# Side-chain edits to a minibinder against a SUKH-3 domain-containing protein

The target was a SUKH-3 domain-containing protein from Micromonosporaceae.

Target sequence: MDAVPEDLVGLLSSAGWAPGRRIDVLPVSEQLTAAGFEVSGAAAEFLSQYAFLSFRHEPSILLDGQRSYCWTRFDPGAVATTRDARIARRCAEIAGTSLCPVGTDGFHLTLYISPGAAFFAGKDASVFRYAPSLTALLRAMRDGVRPELIGEWMIGA

Starting binder: MSLFERILSLIKEPVRAFVKKYRKRKGPKGLNYLVTKAVDEYIWYLFYKIGKKLAPGITEKEAHDLYIKNKDAIADFKEELAREAR

The two are predicted to dock like this:
């Protein structure tokens, strides 16, 4: 159990996180394996502490100027459909690493964790590099920093 | 018809109109990128506004949860948009 940087405790605590939080990952790991994903040690460790947390972060501005708050949820089961598996395979090819889905961000991108505990995102026909670590990911989400597009293919292909 | 299906049926034509408007301004990245970013933002905008109208008690978080639960149907619609725009 690693210390969470002090500037992120408020964000995580508002979602129900506390130091020492551990959940049984076997059910979600079995769900992911059944959907064709490999659950790396990094994925299992992340999910054991953060799975099923949901938090609001920096709002986006809608096209008419209205605000819509961003919600991130670490629910891998919500992103483990057959379509999700096809998209994740294409994302992994572009990213150059295997990827395990772990939830969605406030822009409804699927979040992935690599075996090296780096974070990527994908949706439809696009793949993004999000952050090199969980701390960097949470700071990016808090600050509204968008992930970097690193590749794409033809939507519907 | 589910709440999600009602919302989706109401947003399709406004989203199509939005895509047509944005094609005039697309850069070298083409419509594929537009569909995955700008259209997503507009779909969520309409989904939330129409969802609140049809189900006034829905919270923003519940609307996000409903959206994510049905993301594959939204992806199907976006694939239709991409094919129509080619």
């Amino acid at each position: 159990m690693d210390a969470v940087p002090e500037d992120l405790v408020g964000l995580l605590s508002s979602a129900g996180w506390a130091p020492g939080r551990r959940i049984d990952v076997l059910p979600v790991s079995e769900q992911l394996t059944a959907a064709g994903f490999e659950v790396s040690g990094a994925a299992a460790e992340f999910l054991s502490q953060y799975a099923f947390l949901s938090f609001r972060h920096e709002p986006s501005i809608l096209l008419d100027g209205q605000r819509s708050y961003c919600w991130t949820r670490f629910d891998p089961g919500a992103v483990a459909t057959t379509r999700d598996a096809r998209i994740a395979r294409r994302c992994a090819e572009i990213a150059g690493t295997s990827l395990c889905p772990v939830g969605t961000d406030g822009f409804h991108l699927t979040l992935y964790i690599s075996p090296g505990a780096a974070f990527f995102a994908g949706k439809d026909a696009s793949v993004f590099r999000y952050a090199p670590s969980l701390t960097a990911l949470l700071r990016a989400m808090r600050d509204g920093v968008r992930p970097e597009l690193i590749g794409e293919w033809m939507i519907g292909a | 018809m589910s709440l999600f299906e009602r919302i989706l049926s109401l947003i399709k034509e406004p989203v199509r109109a939005f895509v047509k408007k944005y094609r005039k301004r697309k850069g070298p990245k083409g419509l594929n990128y537009l569909v995955t970013k700008a259209v997503d933002e507009y779909i969520w905008y309409l989904f939330y506004k129409i969802g609140k109208k049809l189900a006034p008690g829905i919270t923003e978080k519940e609307a996000h949860d409903l959206y994510i639960k049905n993301k594959d149907a939204i992806a199907d619609f976006k694939e239709e948009l991409a094919r129509e725009a080619r």

All structures and binding effects came from a computational model, and none was measured experimentally.

## 1. Positions 64 and 69

The first step changed the binder's H to Y at position 64 and K to E at position 69, both in helix 3. H64 had packed against target W71 and H108, hydrogen-bonding to H108 and the Y69 backbone, while binder K69 had no lasting partner. The pair was predicted to impair binding severely, so the starting design remained the current lead. The variant could not be placed reliably on the target, possibly because tyrosine was too large for the histidine site.

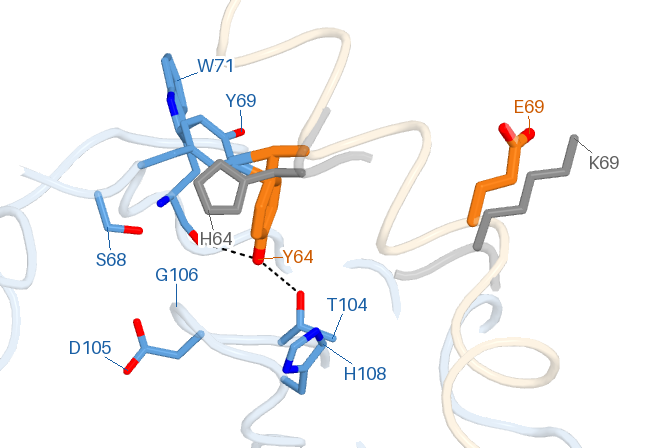
H to Y at position 64 and K to E at position 69 (old side chains gray, new orange), with target residues including Y69, W71 and H108 in blue. These views use one predicted model apiece and draw its polar contacts as dashes; the text follows the consensus of the predictions, so the two can differ.

## 2. Position 5

The edit E to D at position 5 shortened a helix 1 residue that made no persistent target contact. Its predicted effect was negative. D5 was equally unengaged, and a shift of binder E79 from target G156 to I155 offered no clear explanation.

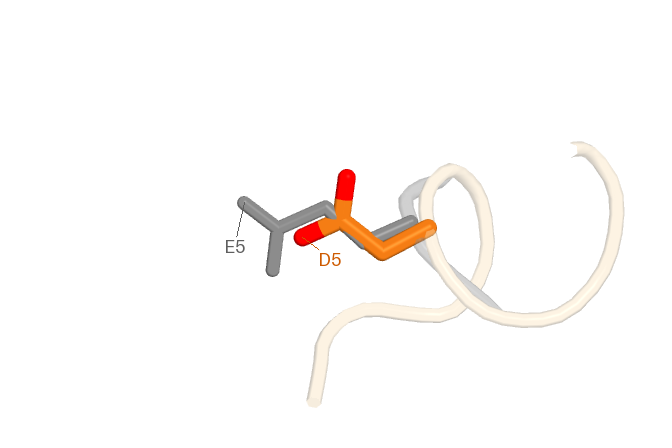
E to D at position 5, with no target residue nearby.

## 3. Position 25

Changing R to E at position 25 reversed a helix 1 charge outside the interface. By the score, the variant was comparable to the current lead, and it was not retained. E25 found no partner either, which probably explained the tolerance.

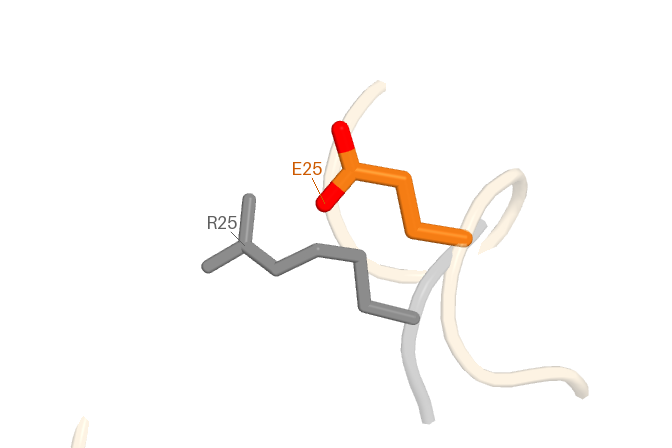
R to E at position 25, with the old binder superposed on the new pose and no target residue nearby.

## 4. Position 50

This step changed I to T at position 50, a helix 2 site with no sustained target contact. The edit was predicted to destabilize the complex greatly. T50 stayed off the target, while binder N32 lost its hydrogen bonds to the target backbone and binder Y33 met target F128. A smaller, polar residue may have disturbed the binder's own packing.

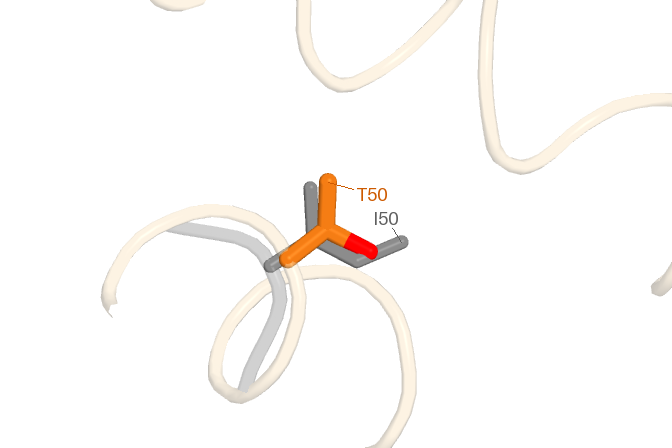
I to T at position 50, with no target residue in range.

## 5. Position 64

Here H to Y at position 64 was made alone, replacing the histidine that engaged target Y69, W71 and H108. The variant was far inferior by the score. Y64 still touched target W71 and hydrogen-bonded to T104, but both original hydrogen bonds disappeared, as did helix 2 contacts with target L63 and D64. The larger ring apparently could not reproduce histidine's bonding geometry and shifted the binder.

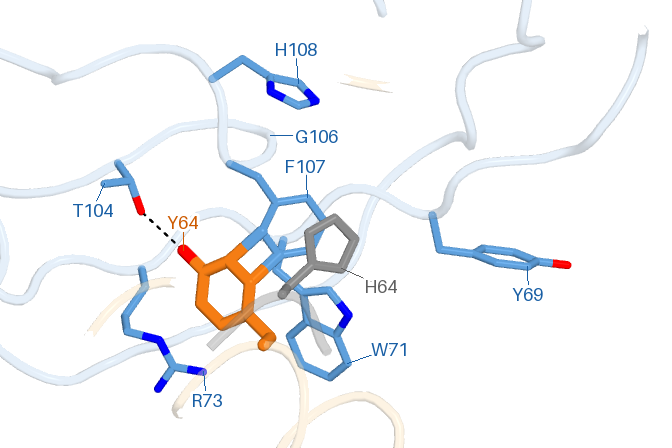
H to Y at position 64, beside target Y69, W71, T104 and H108.

## 6. Positions 65 and 75

Two helix 3 edits were combined: D to R at position 65 and A to P at position 75. D65 had only grazed target R73, and A75 had rested against target R83. The predicted effect was strongly negative, and no dependable binding pose emerged. Proline may have disrupted the helix, and arginine may have repelled target R73, but neither was tested separately.

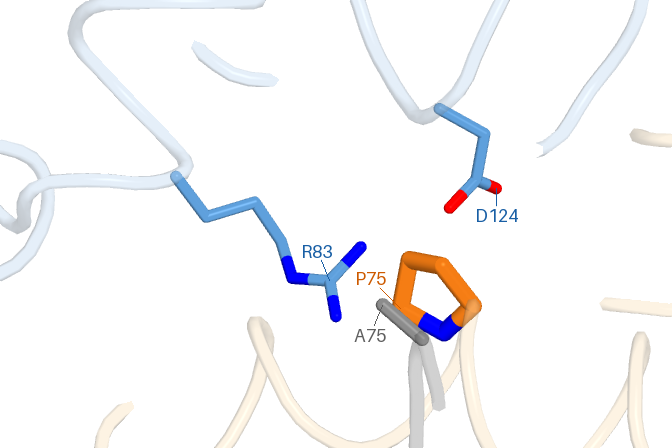
A to P at position 75, with the variant superposed on the earlier pose near target R83 and D124.

## 7. Position 37

The edit K to Y at position 37 replaced a helix 2 lysine that lacked a regular partner. Predicted binding was essentially unchanged, and the edit was dropped. Y37 packed against target F128 and R146, but binder Y42 left target L63 and binder K49 lost its salt bridge to target D64. Gains and losses may have cancelled.

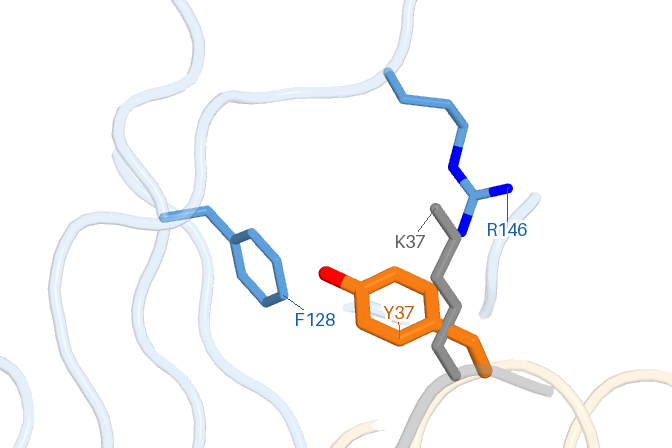
K to Y at position 37, beside target F128 and R146.

## 8. Position 61

Next came K to V at position 61, where lysine had lain against target W71, close to the like-charged R73. This was predicted to impair binding markedly. V61 still reached W71, but binder K49 and I68 lost contact with target D64 and H108, respectively. A short, branched residue that favors helices less than lysine perhaps cost more than was gained by relieving repulsion.

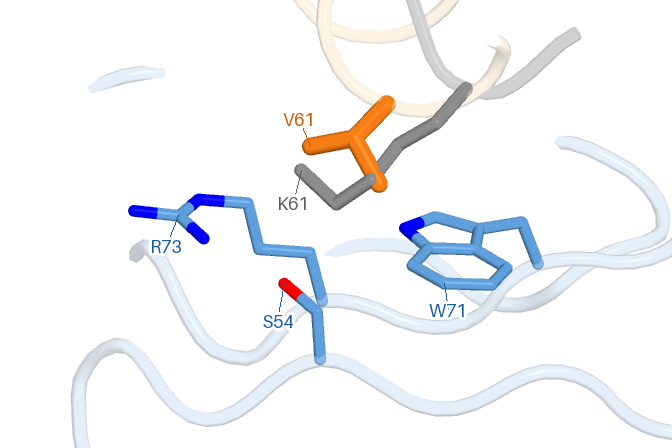
K to V at position 61, with target S54, W71 and R73.

## 9. Positions 61 and 86

This step paired K to W at position 61, next to target W71 and R73, with R to H at position 86, whose arginine had touched target M154 and hydrogen-bonded to the I155 backbone. By the score, the result was much inferior. W61 contacted target S54, W71 and R73, whereas H86 disengaged and binder N32 and K49 lost polar contacts. Either the added bulk or the lost terminal contacts could have been responsible.

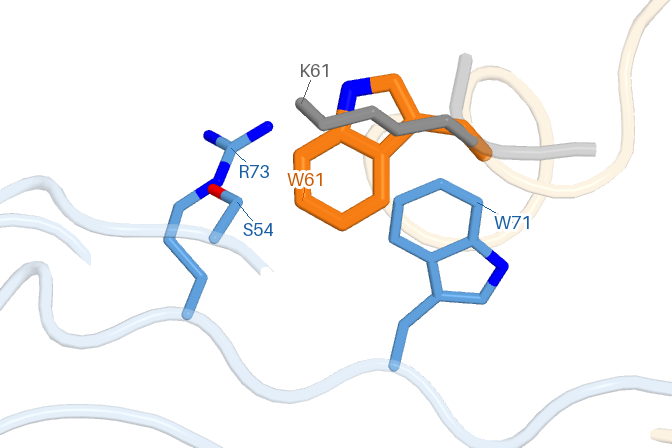
K to W at position 61, with target S54, W71 and R73.

## 10. Positions 5 and 19

The edit E to D at position 5 returned alongside V to A at position 19; neither helix 1 residue had engaged the target. The predicted effect was neutral, and the current lead stood. Both new residues stayed outside the interface, while binder Y33 reached target F128. Since D5 alone had been unfavorable, A19 may have compensated for it.

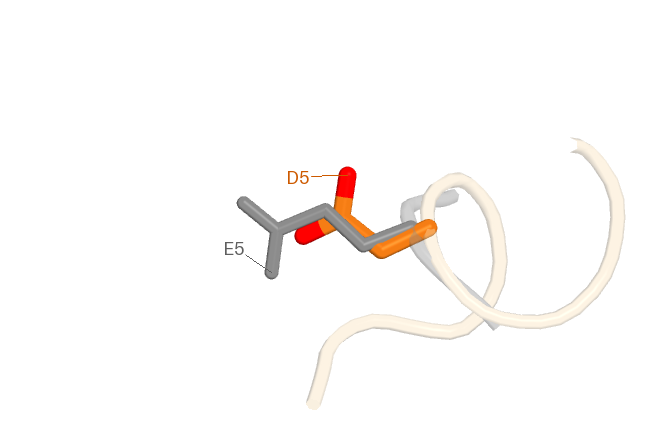
E to D at position 5, with no target residue close enough to show.

## 11. Positions 42 and 79

The edits were Y to I at position 42 and E to I at position 79. Y42 had touched target L63, while E79 had contacted target G156 and formed a salt bridge with R83. The complex was predicted to be about as stable as before, and neither edit was kept. The isoleucines preserved the packing, suggesting that the aromatic ring and this salt bridge were dispensable.

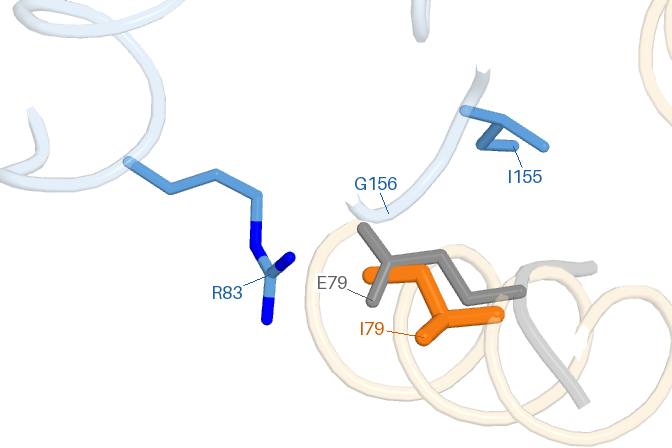
E to I at position 79, near target R83, I155 and G156.

## 12. Positions 19 and 34

This step combined V to A at position 19 with L to K at position 34, two sites without stable target contacts. The pair was predicted to improve binding, and the variant became the current lead. Neither new residue engaged the target, but binder Y33 packed against target F128 and hydrogen-bonded through its backbone to target E152, while binder N32 and E41 lost polar contacts. The start of helix 2 may have settled differently, although neither edit could be credited alone.

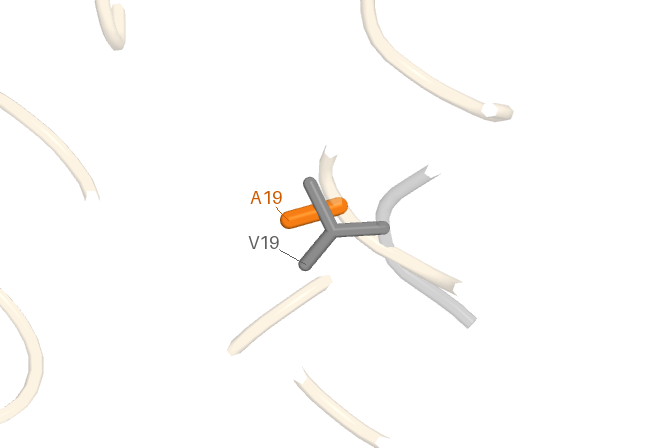
V to A at position 19, with no target residue nearby.

## 13. Positions 45 and 68

The next edits were Y to R at position 45 and I to S at position 68. Y45 had covered target L62, L63 and D64, and I68 had packed against target T104 and H108. Together they were predicted to destabilize the complex substantially. R45 formed a salt bridge with target D64, but tyrosine's packing was gone, and S68 merely brushed target H108. Lost nonpolar contact at either or both sites was the likely cause.

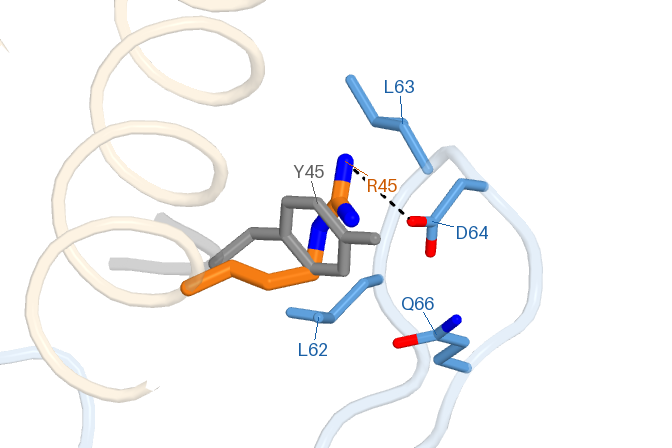
Y to R at position 45, with target L62, L63, D64 and Q66.

## 14. Position 28

The edit P to I at position 28 altered a loop residue outside the interface. The variant was superior by the score and became the current lead. I28 made no lasting target contact, but binder E41 regained its salt bridge to target R146, and binder W44 hydrogen-bonded to target S68. Removing proline's backbone constraint may have let helix 2 seat better.

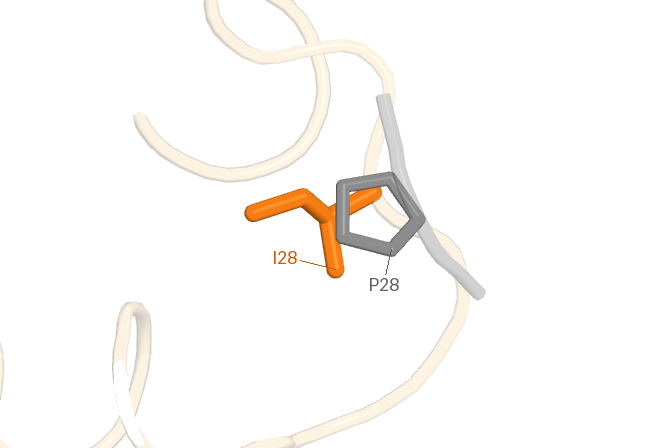
P to I at position 28, with no target residue in range.

## 15. Position 79

Changing E to D at position 79 shortened a residue that had paired with target R83 and touched I155. Little change in binding was predicted, and the edit was not adopted. D79 kept the salt bridge without the packing, while binder D72 lost its own bridge to R83. The acidic cluster around that arginine appeared to have some redundancy.

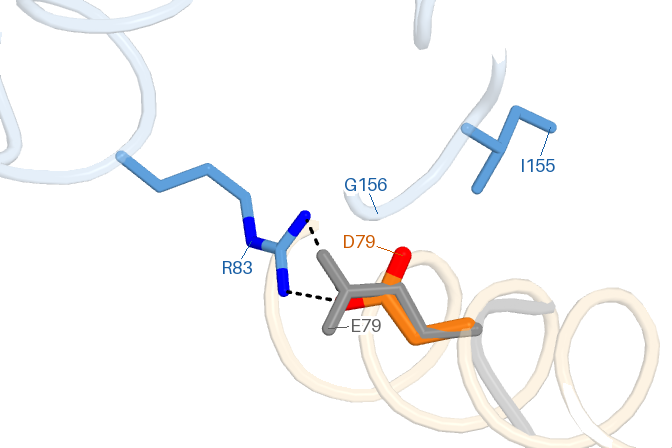
E to D at position 79, near target R83, I155 and G156.

## The resulting design and the target's preferences

The best design overall was: MSLFERILSLIKEPVRAFAKKYRKRKGIKGLNYKVTKAVDEYIWYLFYKIGKKLAPGITEKEAHDLYIKNKDAIADFKEELAREAR

It carried V to A at position 19, P to I at position 28 and L to K at position 34, and was predicted to bind far better than the starting design. None of these residues contacted the target consistently, so their effect was presumably indirect.

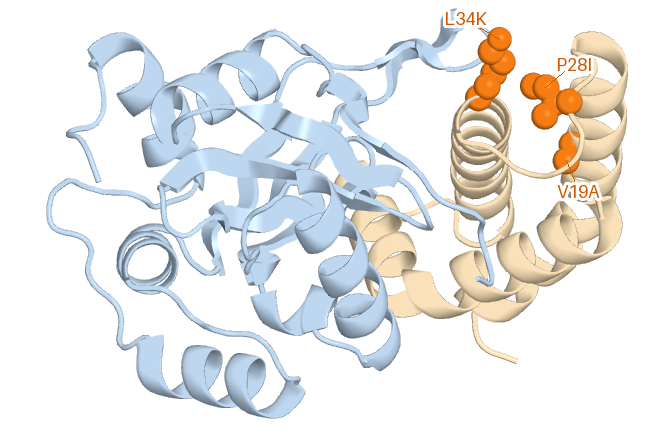
The final complex, with the target pale blue, the binder pale orange and the side chains that differ from the start as orange spheres.

In the models, two binder helices carried the interface. On helix 3, the predictions favored histidine at position 64, hydrogen-bonded to target H108 and the Y69 backbone, and lysine at position 61 against target W71. Binder D72, D76 and E79 surrounded target R83, while binder K71 and K78 paired with target D84 and D124; of these, only position 79 was varied, and it proved tolerant. On helix 2, binder D40, E41 and K49 complemented target K123, R146 and D64, but were never edited. Evidence from paired edits suggested keeping an aromatic residue at position 45 against target L62 and L63, and a hydrophobic one at position 68 against target T104 and H108.

The predictions disfavored tyrosine at position 64, valine at 61, threonine at 50, aspartate alone at 5 and, less certainly, proline within helix 3. Overall, they favored preserving the contacts around target W71 and H108 while adjusting the binder residues that may position helix 2.